Computed effects of mutations in a helical minibinder against the acyl carrier protein AcpXL

The binder covered a helical face of its target on which leucine, methionine, valine and proline side chains formed an oily strip, flanked by aspartates and glutamates. The target was the acyl carrier protein AcpXL from Alphaproteobacteria. Proteins of this family carry acyl chains on a cofactor attached to a conserved serine. No binding was measured: the structures and the effects of mutations reported here all came from computational prediction.

The target sequence was: MAASAAQVSGISLNDVVAEIATALVPFKKSDIEITATTDIARDLNMDSLAVMDLLMELEDKFDVSIPLNMVPEIATVGQLAQTVIDSKKGA

The binder was a minibinder of 89 residues, and its starting sequence was: QDDDEDKARRAAEKEARYYFKLYAFRLYVRLAEGQISKKRYEKRLEDRRKYMSEDQYDLALRFLDEVAKRIPPEDLTREVIKEVAREHV

The predicted pose of the binder on its target:
Amino acid sequence: MAASAAQVSGISLNDVVAEIATALVPFKKSDIEITATTDIARDLNMDSLAVMDLLMELEDKFDVSIPLNMVPEIATVGQLAQTVIDSKKGA
Amino acid sequence: QDDDEDKARRAAEKEARYYFKLYAFRLYVRLAEGQISKKRYEKRLEDRRKYMSEDQYDLALRFLDEVAKRIPPEDLTREVIKEVAREHV
């Protein structure tokens, strides 16, 4: 199944996942592969402040505003990536 | 069951306010270090208004202002930010 919504505004889901994975390299405590299913808090042991720093980086790169009220519900890299795309589309 | 759901909702709202304060403090430090313009700083905070109740948003901004009067940006380390973000709603 194609990620049909991924082409809105010239960004694809895969591109956003790749950018998130790049931004997460400094936070890796082990040699795990970061994929769309990687759990940000559990697999990477990121605290809330580190997550905010990540969001700011993504907001700058994609020129979006990520809704912070959704942060408790965002568990995986893929979910964060979709949130970025949704935020870009609705901005 | 209803009492448990009310407690969970209030806990989630408290966490969302905590996240906003963390975000706002980190953004303020970036402004003070010259990493973003004042216009960008204000826009990023204003964009958050639509995701919070007006009362919650105004309260958090007053709290940010009060902390900024007490603690210079160079002293707002990661641990200090976490401590002050938990002091008040």

In the starting model, helix 1 of the binder supplied most of the contacts. Its Y19, L22, Y23, R26 and L27 lay against the target's S48, L49, M52, M56, L68, V71 and P72, while R26 and R30 also paired with the target's D53 and D60. Helix 2 contributed R44, D47 and R48, which met the target's E59, D60 and the loop at S65 and I66. From helix 4, R78 and K82 reached the target's D47. Each mutant below was compared with the parent sequence, meaning the best design up to that point.

For binding to the target, the paired mutations R26W and R44Q were predicted to be severely harmful. In the parent sequence, R26 packed on the target's L49 and M56 and formed a salt bridge with D53, while R44 formed one with D60 and hydrogen-bonded to the backbone of E59 and V64. Neither replacement was placed with confidence by the model. Both mutations removed a positive charge facing target acids, which probably contributed, but their separate effects could not be told apart. The parent sequence was retained.

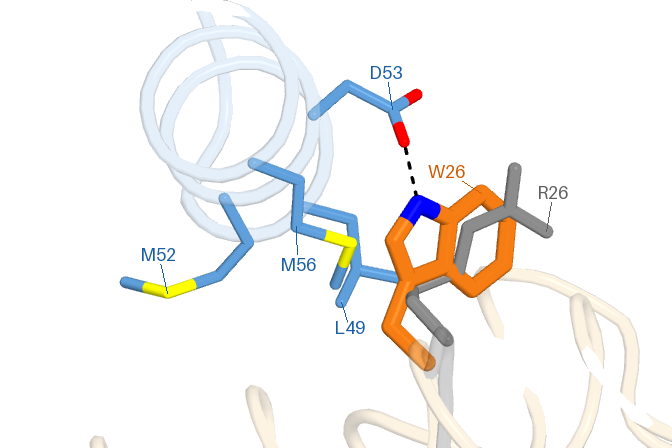
Close-up of R26W, with the old side chain in gray, the new one in orange and the target's L49, M52, D53 and M56 in blue. These views use one predicted model apiece and draw its polar contacts as dashes; only those that persist from model to model count as bonds in the text.

It seemed that L22T and K82W, when placed together in the parent sequence, were highly unfavorable to predicted binding. L22, on helix 1, had packed on the target's S48 and L49; the smaller T22 touched M52 instead. On helix 4, K82 had paired with the target's D47, whereas W82 lay against L49. The binder's Y19 also moved, gaining L68 and losing P72. The loss of an oily side chain and of a charge pair may both have mattered, but the double mutant did not separate them. The parent sequence was unchanged.

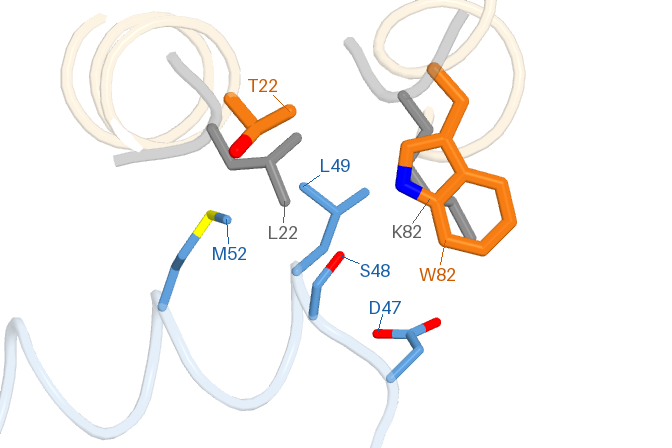
Close-up of L22T and K82W, with the target's D47, S48, L49 and M52.

R30A and R48L together left the binder's predicted hold on the target, versus the parent sequence, much looser. R30 had packed on the target's M56 and paired with D60. R48, on helix 2, had paired with E59, hydrogen-bonded to the backbone of I66 and packed on L68. The model gave no reliable position for either new side chain. Two positive charges were lost beside an acidic part of the target, a likely cause, although the share of each mutation remained unknown. The parent sequence was kept.

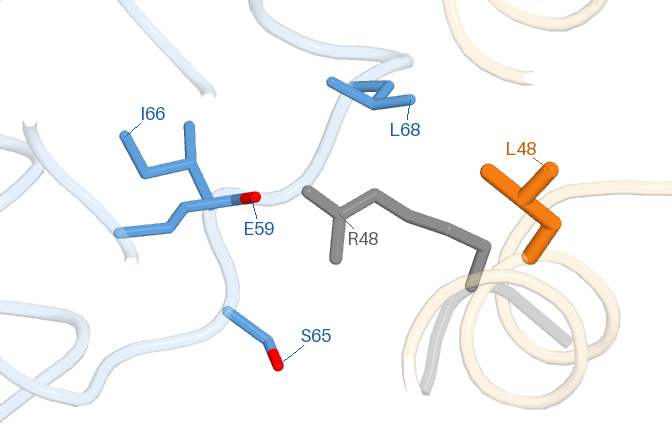
Close-up of R48L, with the target's E59, S65, I66 and L68.

For binding to the target, R26L alone was predicted to be inconsequential. The salt bridge to the target's D53 disappeared, but L26 still packed on L49 and M56 and added M52. Elsewhere on helix 1, E15 came to rest on the target's P72, A16 on N69 and L22 on M52. The added oily contact may have compensated for the lost charge pair. As the mutant offered no clear gain, it was not carried forward.

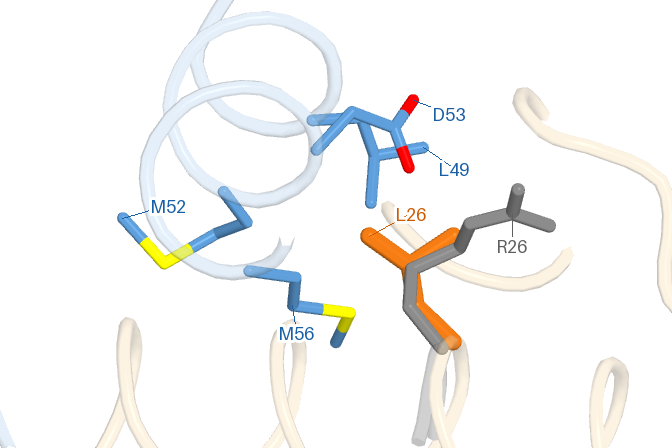
Close-up of R26L, with the target's L49, M52, D53 and M56.

It seemed that Y23F and R26K, when placed together in the parent sequence, were unfavorable to predicted binding. Y23 sat in the middle of the helix 1 contact, packed on the target's M52, M56, E59 and L68 and hydrogen-bonded to E59. F23 kept the three oily contacts but lost both contacts with E59. K26 preserved every contact of R26, including the salt bridge to D53. The contacts therefore pointed to the missing hydroxyl of Y23 as the likelier cause, although neither mutation was tested alone. The parent sequence stood.

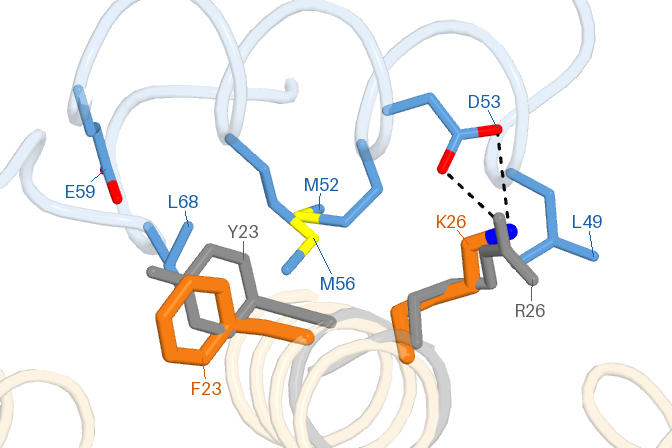
Close-up of Y23F and R26K, with the target's L49, M52, D53, M56, E59 and L68.

Y23K and D47L together left the binder's predicted hold on the target, versus the parent sequence, much looser. The first mutation replaced the aromatic ring at the centre of helix 1 with a flexible charged chain. The second removed the binder's D47, which had hydrogen-bonded to the target's S65 from helix 2. Neither K23 nor L47 settled into a dependable position in the model. A lysine is a poor substitute for a ring against methionine and leucine, which may explain part of the loss, but the pair did not assign the blame. The parent sequence was retained.

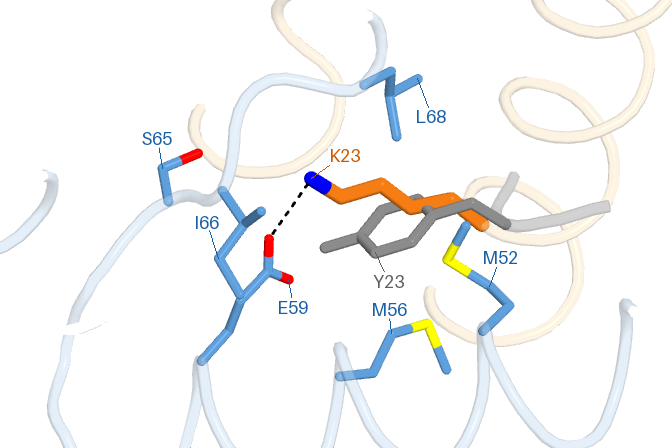
Close-up of Y23K, with the target's M52, M56, E59, S65, I66 and L68.

For binding to the target, A16L and D47L together were predicted to be beneficial. A16, on helix 1, had made only marginal contact with the target's N69; the longer L16 packed on both N69 and L68. On helix 2, L47 gave up the hydrogen bond to the target's S65 but packed against the same residue. The new oily contact with L68 was a plausible source of the gain, though the two mutations were not separated. Since D47L was tolerated here, Y23K became the more likely culprit in the preceding mutant. The A16L and D47L mutant became the parent sequence.

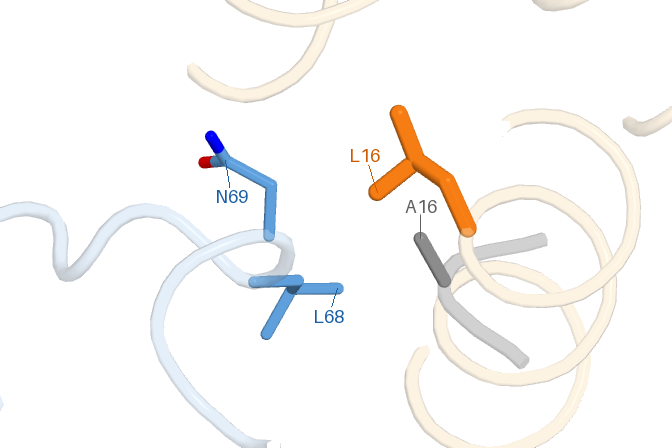
Close-up of A16L, with the target's L68 and N69.

It seemed that L22Y, when placed in the new parent sequence, was unfavorable to predicted binding. Y22 lost S48 but kept L49, and it gained packing on the target's M52 and D53 with a hydrogen bond to D53. Its neighbors changed too: Y18 and Y19 gained contacts, while Y23 no longer packed on E59, R26 left L49, and R44 lost its hydrogen bond to the backbone of V64. The larger ring may have disturbed these established contacts, outweighing its own new ones. L22 was restored.

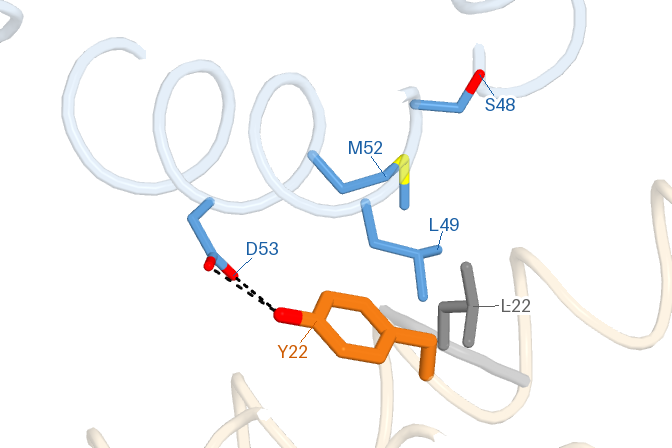
Close-up of L22Y, with the target's S48, L49, M52 and D53.

E15Q and Y19L together left the binder's predicted hold on the target, versus the parent sequence, tighter. Y19 had packed on the target's S48, M52, V71 and P72; L19 touched only V71 and P72. At position 15, the glutamate had no lasting contact, and the glutamine came just within reach of P72. Fewer contacts accompanied a better prediction, so the contacts did not explain the gain, nor did they show which mutation supplied it. Both mutations entered the parent sequence.

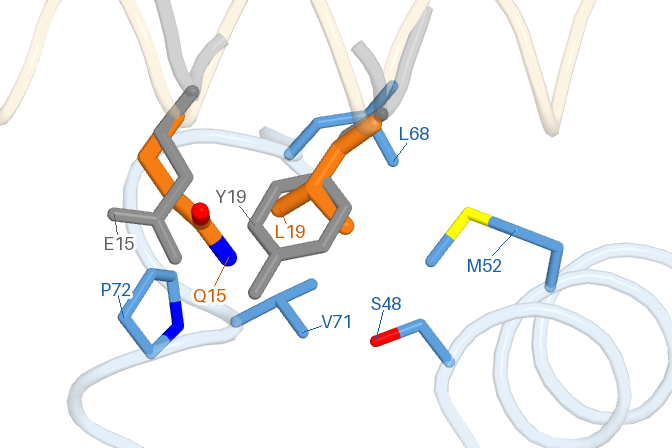
Close-up of Y19L and E15Q, with the target's S48, M52, L68, V71 and P72.

For binding to the target, L22M and R44I together were predicted to be harmful. M22 packed on the target's S48 and L49 exactly as L22 had. I44, by contrast, found no stable partner, whereas R44 had formed a salt bridge with D60. The loss of positive charge on helix 2 was thus the more visible defect, but a cost from methionine could not be excluded. The parent sequence was unchanged.

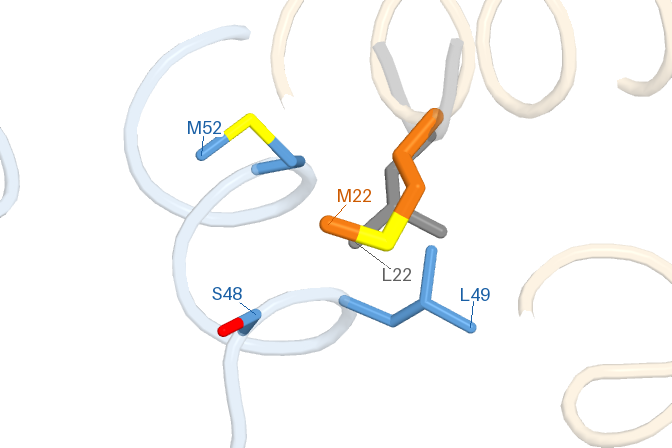
Close-up of L22M, with the target's S48, L49 and M52.

It seemed that L47A, when placed in the parent sequence, was inconsequential for predicted binding. L47 had packed on the target's S65, and the shorter A47 only grazed it. The contact was evidently a minor one in the model, since trimming the side chain had no clear cost. With nothing gained, L47 was kept.

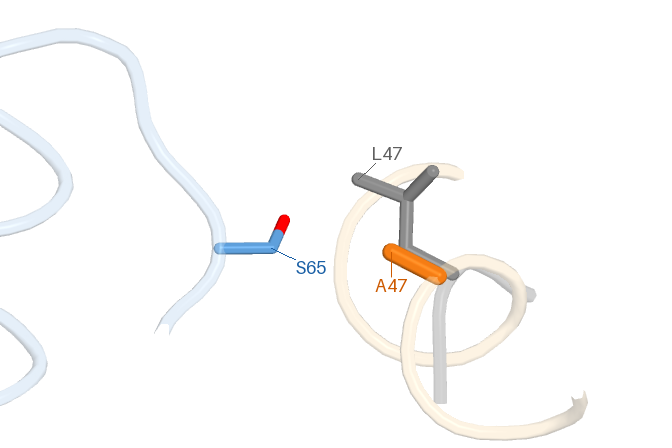
Close-up of L47A, with the target's S65.

L19Q and L47I together left the binder's predicted hold on the target, versus the parent sequence, looser. I47 still packed on the target's S65, so little changed there. Q19 abandoned V71 and P72 and lay against M52 instead. A polar side chain is less suited than leucine to this oily patch, which made L19Q the likelier source of the loss, though the pair left this unproven. Both leucines were retained.

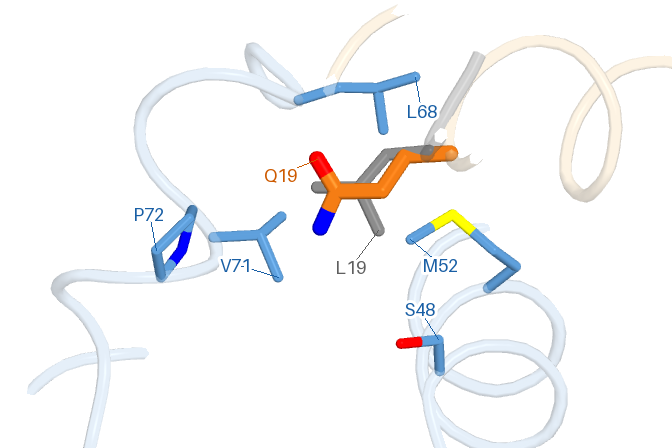
Close-up of L19Q, with the target's S48, M52, L68, V71 and P72.

For binding to the target, L22W and K82Y together were predicted to be severely harmful. L22 had packed on the target's S48 and L49, and K82 had paired with D47. The model could not position either aromatic replacement reliably. The bulk of tryptophan and the loss of the lysine's charge were both possible causes, and the mutant did not distinguish between them. The parent sequence stood.

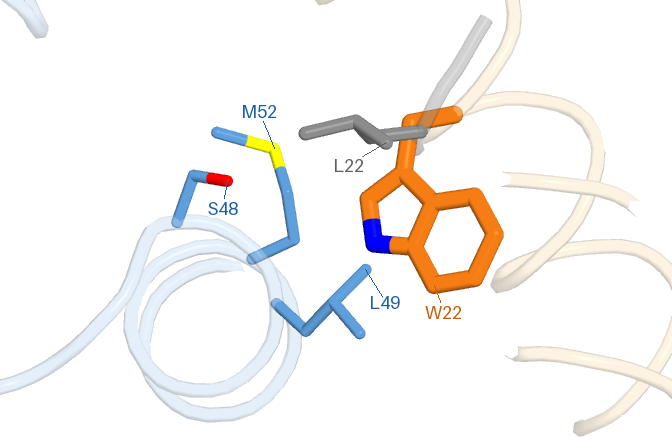
Close-up of L22W, with the target's S48, L49 and M52.

It seemed that R48K, when placed in the parent sequence, was favorable to predicted binding. K48 preserved the salt bridge to the target's E59, the hydrogen bond to the backbone of I66 and the packing on L68, and it added a hydrogen bond to S65. In addition, Q15 now packed on P72, and R30 paired with D60. Keeping the positive charge while gaining a polar contact probably helped. As a single mutation, R48K could be credited with the improvement, and it was carried into the parent sequence.

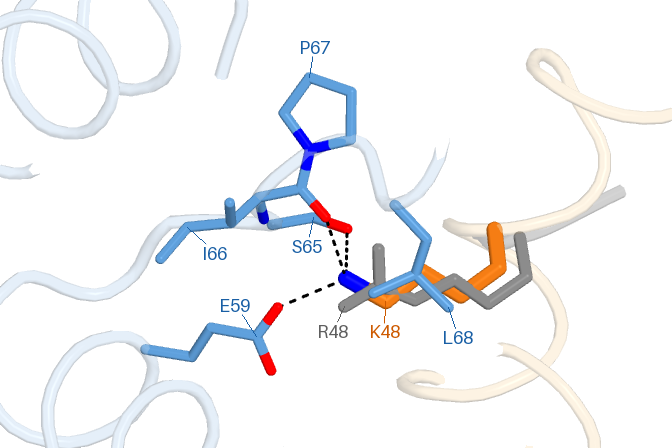
Close-up of R48K, with the target's E59, S65, I66, P67 and L68.

R26W alone left the binder's predicted hold on the target, versus the parent sequence, looser. W26 packed on the target's L49, D53 and M56 and hydrogen-bonded to D53, but the salt bridge was gone. R26L had also given up that charge, without a clear cost in an earlier parent sequence, so the bulk of tryptophan may have been part of the problem. R26 was kept.

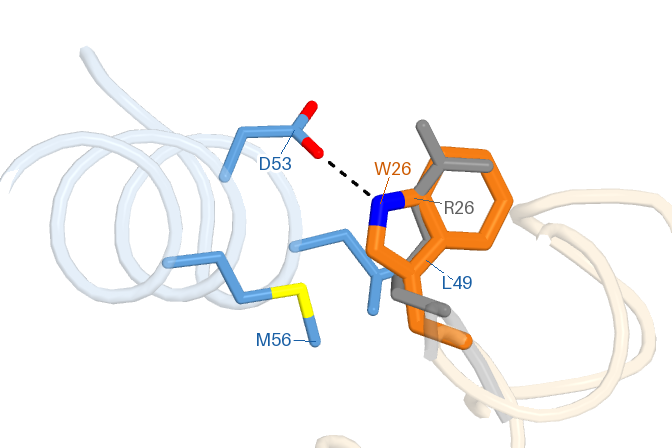
Close-up of R26W in the later parent sequence, with the target's L49, D53 and M56.

For binding to the target, R26M and K48M together were predicted to be severely harmful. M26 stayed well packed, on the target's L49, M52, D53 and M56, but lost its salt bridge. M48 kept only L68, losing the salt bridge to E59 and the hydrogen bonds to S65 and the backbone of I66. The greater loss of contacts was at position 48, where an uncharged chain could not pair with the glutamate. The double mutant nevertheless left the two effects joined, and the parent sequence was retained.

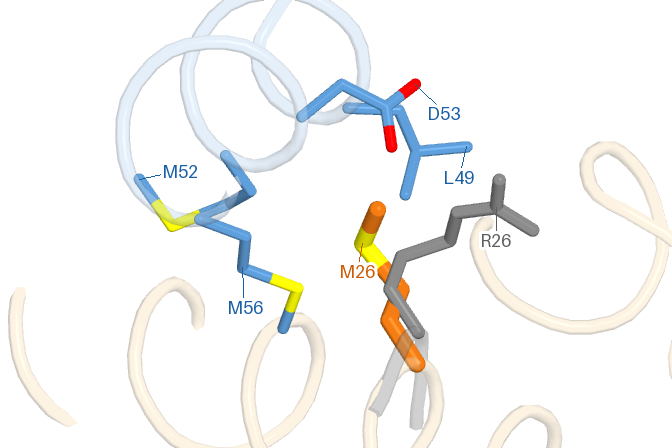
Close-up of R26M, with the target's L49, M52, D53 and M56.

It seemed that Y51G, when placed in the parent sequence, was inconsequential for predicted binding. Y51, in a loop of the binder, had packed on the target's P67; G51 lacked a side chain and came only marginally near N69. Elsewhere, R26 gained packing on D53 and I81 on L49, which may have offset the loss. Y51 was left in place.

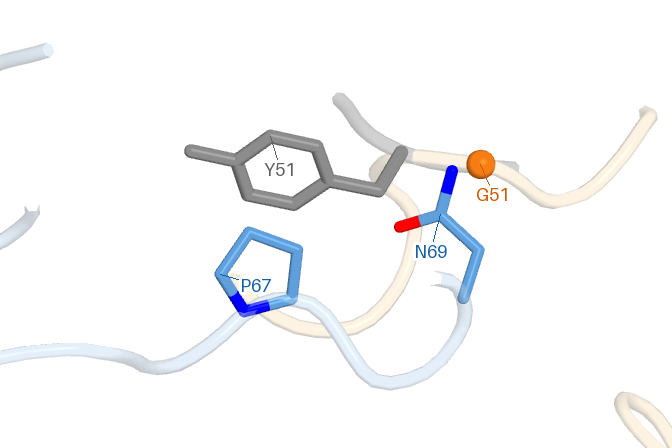
Close-up of Y51G, with the target's P67 and N69.

L22R and R44G together left the binder's predicted hold on the target, versus the parent sequence, much looser. R22 still packed on the target's S48 and L49 and even hydrogen-bonded to S48, whereas G44 lost the salt bridge to D60. Around them, R30 switched from D60 to D53, L19 exchanged V71 for M52, and R78 lost its pairing with D47. Placing a charge at an oily position and removing one opposite an acid were both plausible causes, but they were not separated. The parent sequence was unchanged.

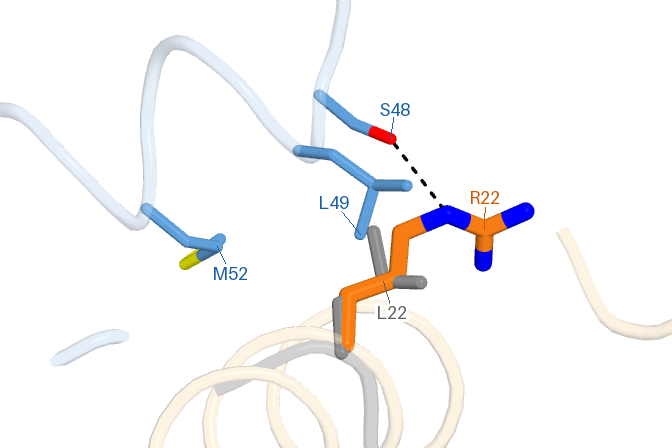
Close-up of L22R, with the target's S48, L49 and M52.

For binding to the target, R44K and K82I together were predicted to be inconsequential. K44 retained the positive charge and paired with both E59 and D60 of the target. I82 kept its packing on L49 but lost the salt bridge to D47, and Q15 no longer packed on P72. The extra pairing at position 44 may have balanced the loss at position 82. The mutant was not adopted.

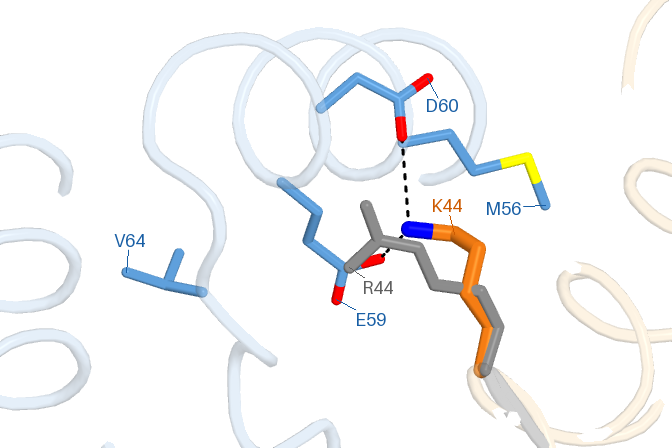
Close-up of R44K, with the target's M56, E59, D60 and V64.

The best design overall was therefore the parent sequence that carried E15Q, A16L, Y19L, D47L and R48K, and it was predicted to bind far better than the starting design. Its sequence was: QDDDEDKARRAAEKQLRYLFKLYAFRLYVRLAEGQISKKRYEKRLELKRKYMSEDQYDLALRFLDEVAKRIPPEDLTREVIKEVAREHV

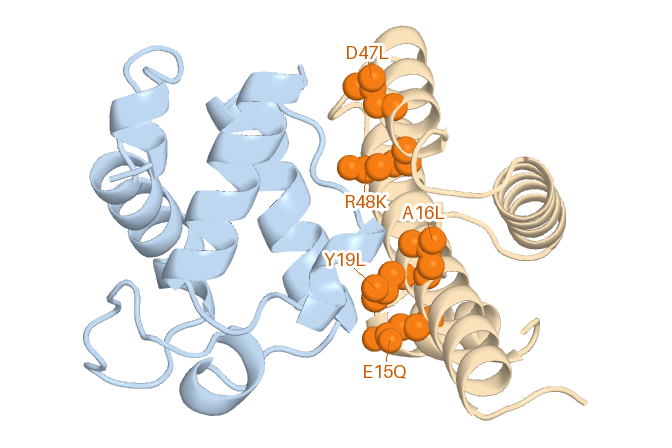
The whole final complex, with the target in pale blue, the binder in pale orange and the side chains that differ from the start as orange spheres.

Taken together, the predictions favored a binder whose first helix laid an oily strip along the target and whose flanks carried positive charge. On helix 1, leucine at position 22 suited the target's S48 and L49: every mutant that replaced it was predicted to be worse, although only L22Y was tested alone. Tyrosine at position 23 appeared to serve both the oily residues M52, M56 and L68 and the acidic E59. Leucines at positions 16 and 19 were favored near L68, N69, V71 and P72, but each arrived with another mutation. Position 26 accepted arginine or leucine, while tryptophan was unfavorable there.

On helix 2, position 48 called for a positive charge near E59, with lysine predicted to be better than arginine. Position 44 also appeared to need a positive charge toward D60, since lysine was tolerated in a pair, whereas all pairs with an uncharged residue there were worse. Positions 47 and 51 seemed to carry little of the interface, as each could be trimmed without a clear predicted cost. At position 82, aromatic residues appeared only in much poorer pairs and isoleucine in a neutral one, so its need for lysine remained uncertain.

The predictions thus advised against polar, charged or bulky aromatic side chains at position 22, and against giving up the positive charges that faced the target's acids on helix 2. They also cautioned against judging a mutation by its number of contacts, since Y19L lost contacts in an improved pair and L22Y gained several in a poorer mutant.